# Mutating a nanobody against a sugar ABC transporter permease

The target is a sugar ABC transporter permease from unclassified Cyanobacteriota.

Target sequence: MKVTISLNDPDLSDEALQRYVEALVPQVKEVDGVEDATLVPFNQALAVAGMTPKSVGGFLIGAMQAEVNFENIGKLWNFLKDRLANKSLEAAFEAPDGRKFTGKANNQEDFEFLMQQAEEFFKA

Starting nanobody, numbered sequentially along the chain: QVQLVESGGGLVQAGGSLRLSCAASGADFSIDGMTWFRQAPGKEREFVAAVKWIDGSTTYLPSVKGRFTISRDNAKNTVYLQMSSLKPEDTAVYYCGGLFGSPDDPHEVTFYWGQGTQVTVSS

Here is the predicted structure of the unmutated complex.
Amino acid sequence: MKVTISLNDPDLSDEALQRYVEALVPQVKEVDGVEDATLVPFNQALAVAGMTPKSVGGFLIGAMQAEVNFENIGKLWNFLKDRLANKSLEAAFEAPDGRKFTGKANNQEDFEFLMQQAEEFFKA
Amino acid sequence: QVQLVESGGGLVQAGGSLRLSCAASGADFSIDGMTWFRQAPGKEREFVAAVKWIDGSTTYLPSVKGRFTISRDNAKNTVYLQMSSLKPEDTAVYYCGGLFGSPDDPHEVTFYWGQGTQVTVSS
């Protein structure tokens, strides 16, 4: 399953937000069940619903993507929620069967709620 | 852009009743059904009631079963939560939510929920 996350933080410049995401990527790679994590190339970002493209150095600002198995999506979310507590995000989930789930979250409680709904969607 | 708007909350004495409404705009009803959630201060958001479109079946949180009724007005794109025999422990912000499809991709859904409506039950 591919998970794409785009962060927003009005208190950070574009460069500061990008450095924050760059520091998160290697930590996300260490989460149990995450097979890979990268920054999002600018050209790839145009296909994700609800995301506004901006770029620095050929990458979409504030965005990362990860390959994670479905059983471990909750672990990835538990890792991210404390690190995103004061940020809003847009999330897109793409299953191998072609199903896509998207949503927005403005705080930690929204993140947890969105994650529960994504898990219910993909169980079906 | 889909928007869900809850209304009908307010202050009510224990034993009283309220009817909450959830109106959808920007799309038809959700693709599977609609769900009511609630969140009291300091607590996690919890499921309250759901209705499915395919068979009209309903599901309730055990503590509200028999007191709350979820229903749908197909003509008005609206879902209701009729609450009766209200208790102080029912005090919470009530949200409605659902999955909405993309007209361009039948495999893509977006989850939306409203801003919530406050229900306060005084003893």

Every structure and binding outcome here is a prediction, with no experimental measurement behind it.

## The hydrophobic face of CDR3

Problem: Binder L99 rests against target F101 and F121. Binder F111 contacts target F101, F113, L114 and Q117, and its backbone hydrogen-bonds to that of T102. What do L99F and F111M do together?

Solution: Predicted binding is far weaker, and no reliable pose emerges, so the starting nanobody remains the running best. Crowding at 99 or loss of the ring at 111 could be responsible.

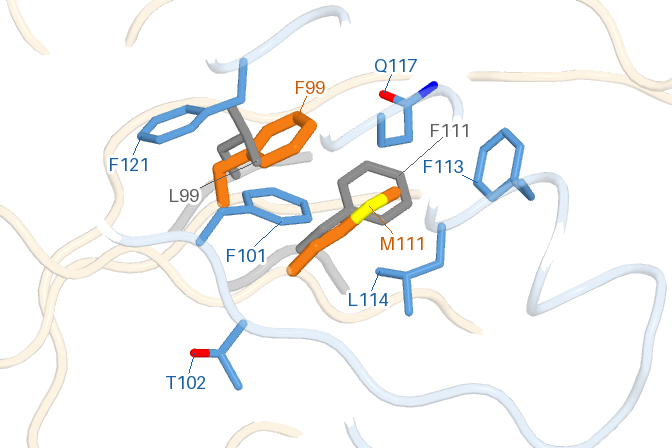
Binder L99F and F111M (old side chains gray, new orange) beside target F101, F113, L114 and F121 (blue). These views use one predicted model apiece and draw its polar contacts as dashes; some don't hold up in repeat predictions, and the text doesn't count them.

Problem: Binder V109 touches target F101 and F121 while pairing its backbone with K100 and T102. How does V109A fare alongside F111M?

Solution: This design is predicted to bind far worse and cannot be placed with confidence. Both mutations are dropped. Together they probably leave the target's aromatic rings poorly covered.

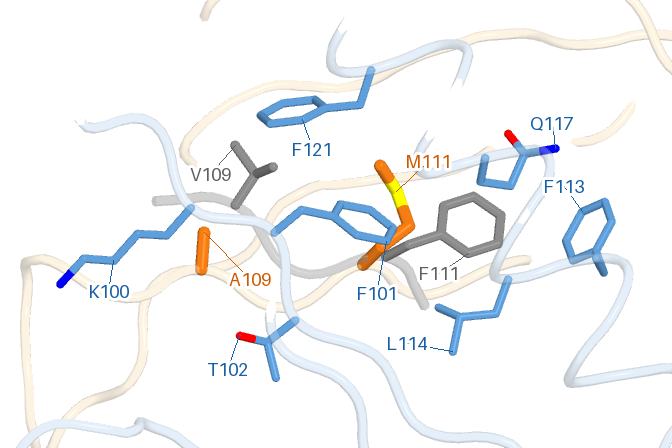
V109A and F111M near target K100, F101, T102 and F121.

Problem: Binder E108 lies against target K100, beside the hydrophobic contacts of binder L99, V109 and F111. What follows from L99Q, E108D, V109Q and F111Y?

Solution: Predicted binding is much weaker, the pose is uncertain, and the running best stands. Burying polar groups against phenylalanines is likely costly, although no mutation is tested alone.

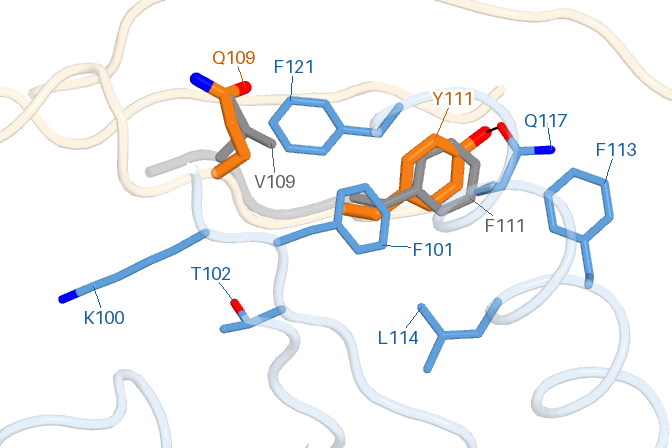
V109Q and F111Y with target F101, F113, L114 and F121.

Problem: Binder V109 and F111 both touch target F101. What happens with V109F and F111L?

Solution: The design is predicted to bind far worse and is set aside without a dependable pose. Both replacements are hydrophobic, which suggests that shape matters as well as greasiness.

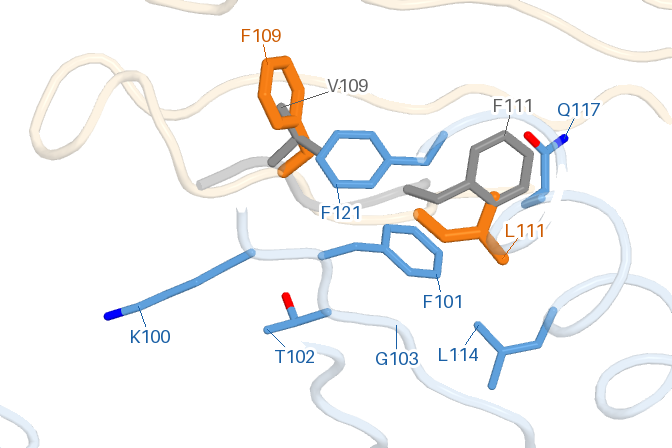
V109F and F111L facing target F101, L114, Q117 and F121.

## The target strand and the surrounding binder loops

Problem: Binder H107 pairs its backbone with target K100, and binder L99 meets target F101 and F121. What is the effect of L99M with H107R?

Solution: Predicted binding is stronger, and this becomes the running best. The old contacts persist, while M99 also reaches target Q117 and R107 lies along target G98 and R99. Longer, flexible side chains may cover more surface, but either mutation could supply the gain.

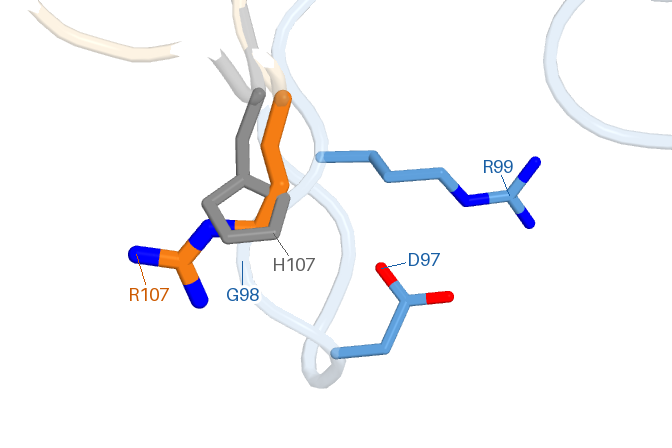
H107R beside target D97, G98 and R99.

Problem: Binder I54, in CDR2, has no lasting contact with the target. What does I54D do?

Solution: Predicted binding is about the same, so I54 stays. D54 also makes no steady contact, which may explain why the charge is tolerated. Elsewhere, binder W113 loses its packing against target L114.

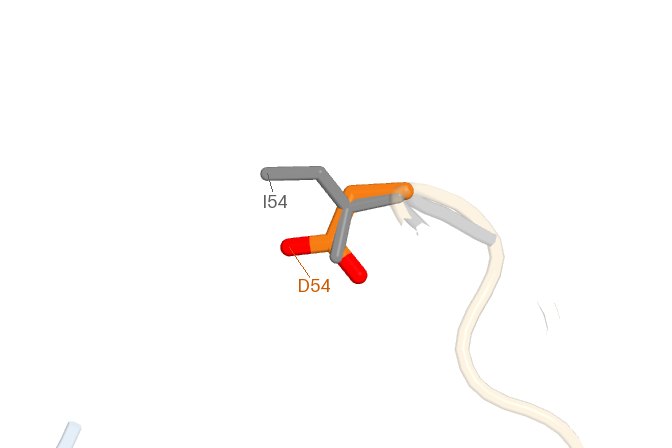
I54D, with the old binder overlaid on the new pose and no target residue near enough to draw.

Problem: Binder R107 contacts target G98 and R99 and pairs with the K100 backbone. How does R107T compare?

Solution: It is predicted to bind worse, and arginine is retained. T107 keeps the backbone pairing and R99 contact but loses G98, while binder F37 loses target Q117. Threonine is probably too short to cover this stretch of strand.

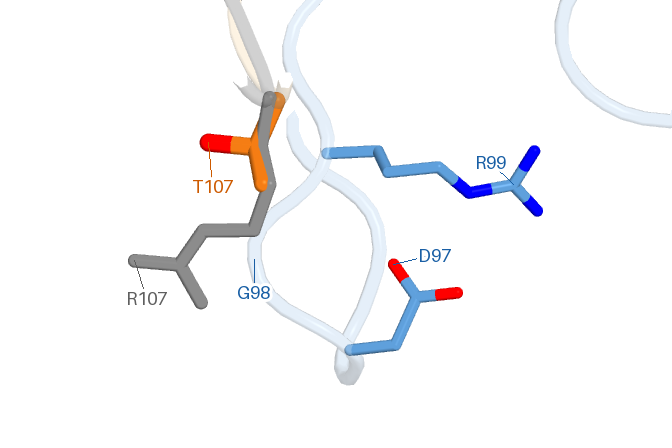
R107T next to target D97, G98 and R99.

Problem: Binder G33, in CDR1, makes no persistent target contact. What comes of G33S?

Solution: The design is predicted to bind better, so S33 joins L99M and H107R in the running best. Serine has no steady target contact either, so direct contacts do not explain the gain. It might restrain a flexible loop.

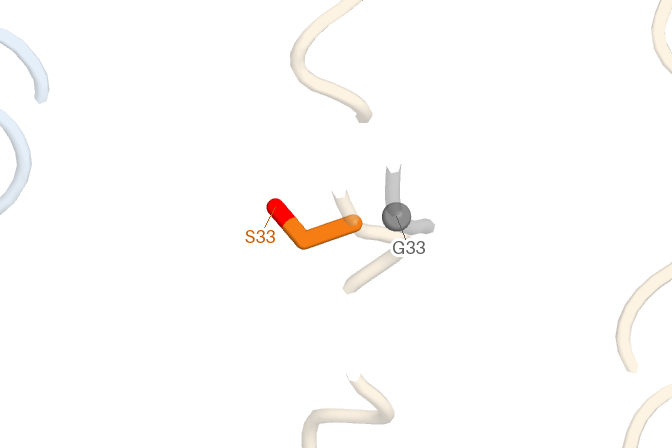
G33S, with no target residue close enough to show.

## CDR3 along the target strand

Problem: Binder R107 now also hydrogen-bonds to the target D97 backbone, and binder E108 forms a salt bridge with target K100. Binder V109 and F111 pair with the target strand and touch its F101. What results from R107S, E108D, V109I and F111P?

Solution: Far weaker predicted binding leaves the running best unchanged, and there is no trustworthy pose. Proline lacks a backbone amide hydrogen and may disrupt strand pairing, though the other mutations could contribute.

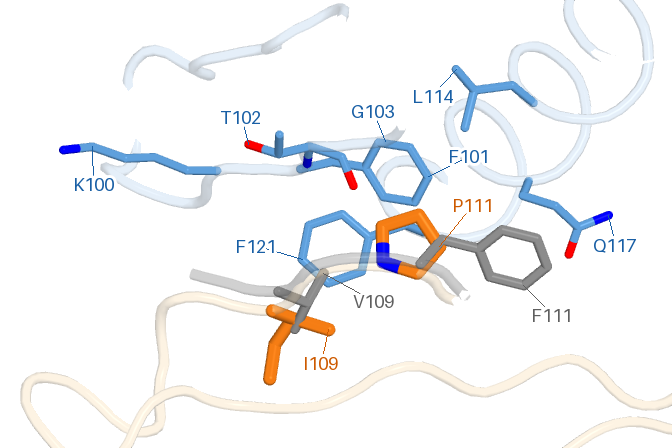
V109I and F111P, overlaid on the earlier design's pose, near target K100, F101, T102 and F121.

Problem: Binder E108 packs against target K100 as well as pairing with its charge. Binder D32 and M34 in CDR1 and S102 in CDR3 lack steady target contacts. How do D32Y, M34V, S102P and E108L fare?

Solution: Predicted binding is stronger, and all four enter the running best. Y32 reaches target F121, L108 lies against target K100 without the salt bridge, and V34 and P102 make no lasting contact. Binder T110 gains a hydrogen bond to target T102, while binder F37 loses target Q117 and binder R107 loses its bond to target D97. Added nonpolar packing or a stiffer CDR3 may help, but the credit cannot be divided.

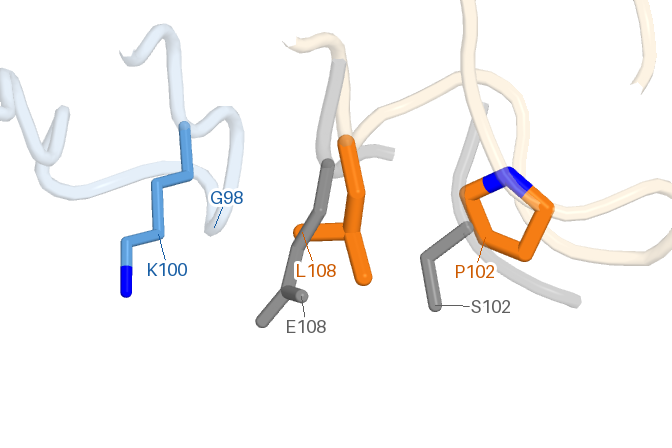
E108L and S102P with target G98 and K100.

Problem: Binder R107 covers target G98 and R99, while binder F111 sits against target F101, L114 and Q117. What do R107F and F111W do?

Solution: The design is predicted to bind far worse, and neither mutation is kept. Both new residues retain the same partners and backbone bonds, so the contacts leave the loss unexplained. Tryptophan may fit awkwardly, or arginine's charge may matter near target D97.

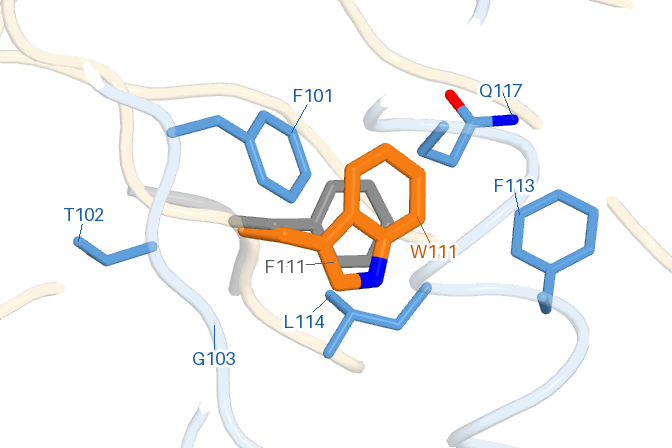
F111W among target F101, F113, L114 and Q117.

Problem: Binder L108 leans on target K100. What is the effect of L108V?

Solution: Predicted binding is weaker, so leucine stays. V108 still touches K100, and binder R107 regains its bond to the target D97 backbone, so no lost contact accounts for the result. The shorter valine may cover lysine's hydrocarbon stem less well.

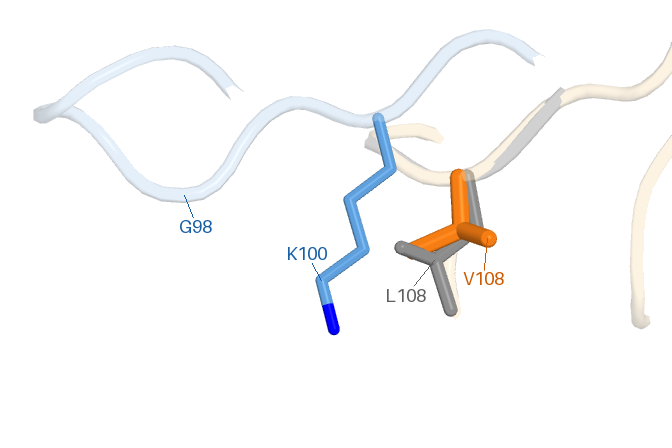
L108V beside target G98 and K100.

Problem: Binder R107 lies along target G98 and R99, and binder V109 meets target F101 and F121. What follows from R107Y with V109G?

Solution: This pair is predicted to bind much worse and is discarded. Y107 keeps arginine's contacts, while G109 keeps the backbone pairing but loses both phenylalanines. The missing hydrophobic side chain is a likely cause, though removing the charge at 107 may also count.

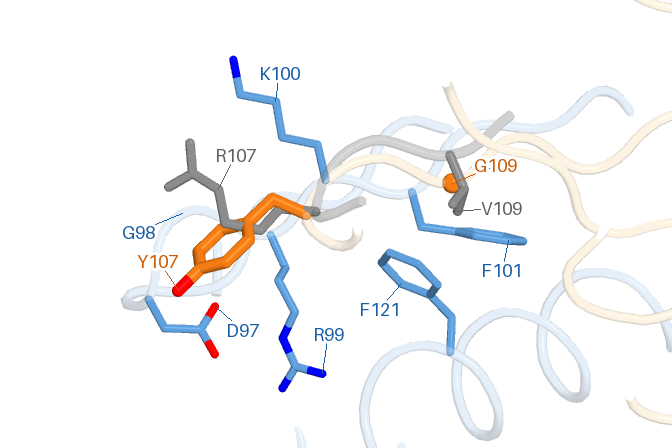
R107Y and V109G near target G98, R99, F101 and F121.

Problem: Binder Y32 contacts target F121, which binder P106 only grazes. Binder V109 touches target F101 and F121, and binder T110 hydrogen-bonds to target T102. What happens with Y32F, P106T, V109F and T110S?

Solution: Predicted binding is far weaker, with no convincing pose, and the running best holds. Phenylalanine may be too bulky at 109, consistent with the earlier V109F design, but neither design isolates it.

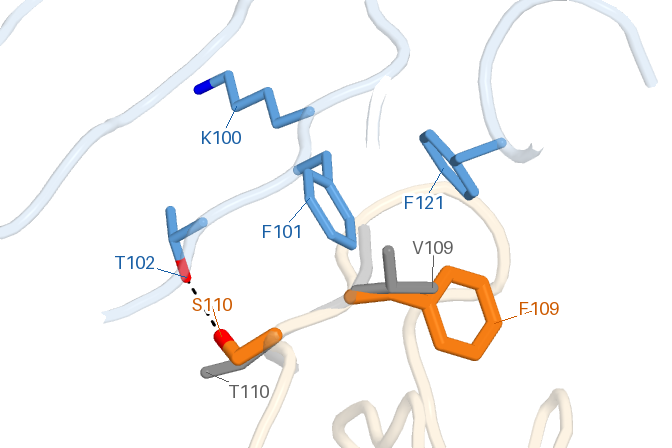
V109F and T110S with target K100, F101, T102 and F121.

Problem: Binder R107 and V109 both pair with the target K100 backbone, with arginine against target G98 and R99 and valine against F101 and F121. How do R107D and V109A fare?

Solution: The design is predicted to bind far worse, its placement is unresolved, and it is not kept. Aspartate may repel target D97, while alanine probably underfills the space beside the aromatic rings.

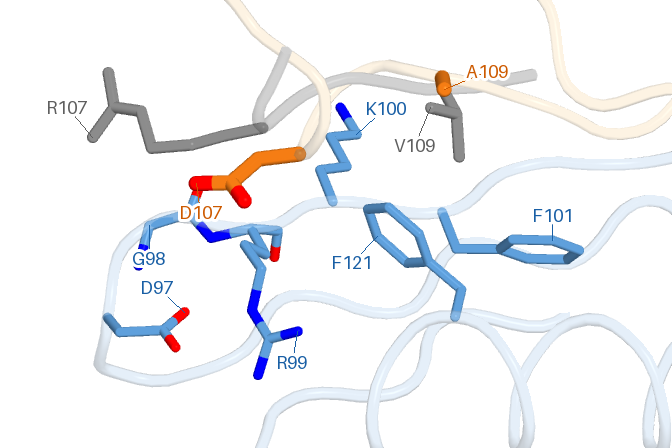
R107D and V109A, overlaid on the earlier design's pose, near target D97, K100, F101 and F121.

## The whole interface

The best design overall carries D32Y, G33S, M34V, L99M, S102P, H107R and E108L, and is predicted to bind far better than the starting nanobody.

Final sequence: QVQLVESGGGLVQAGGSLRLSCAASGADFSIYSVTWFRQAPGKEREFVAAVKWIDGSTTYLPSVKGRFTISRDNAKNTVYLQMSSLKPEDTAVYYCGGMFGPPDDPRLVTFYWGQGTQVTVSS

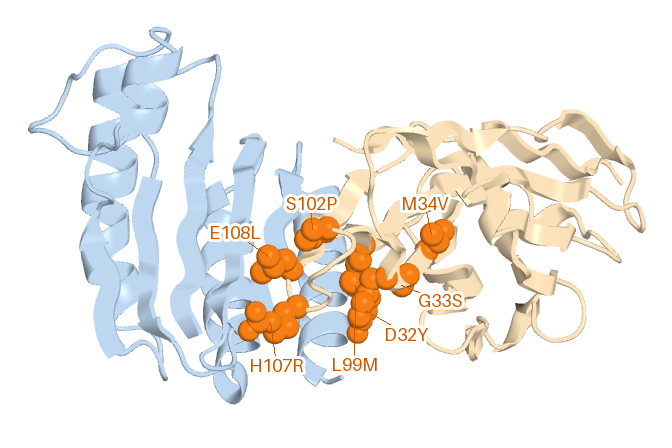
The final complex, with the target pale blue, the binder pale orange and side chains that differ from the start as orange spheres.

The predictions favor a CDR3 whose backbone, at 107, 109 and 111, pairs with target K100 and T102 while its side chains cover target F101, L114, Q117 and F121. They prefer long, positive arginine to threonine at 107, and leucine to valine at 108. Compact, hydrophobic V109 and aromatic F111 appear worth preserving: every design altering either has far weaker predicted binding, though each carries several mutations.

Around this core, binder M99 and Y32 pack against target F121, and serine is favored over glycine at 33. In the modelled complex, binder F37 and W113 cover target F113, binder Q39 hydrogen-bonds to target E109, and binder R45 and K52 form salt bridges with target D110 and E120, respectively. These framework and CDR2 contacts are untested by mutation.

The predictions argue against combinations that shrink, enlarge or add polarity to 109, replace the phenylalanine at 111, or remove the arginine at 107.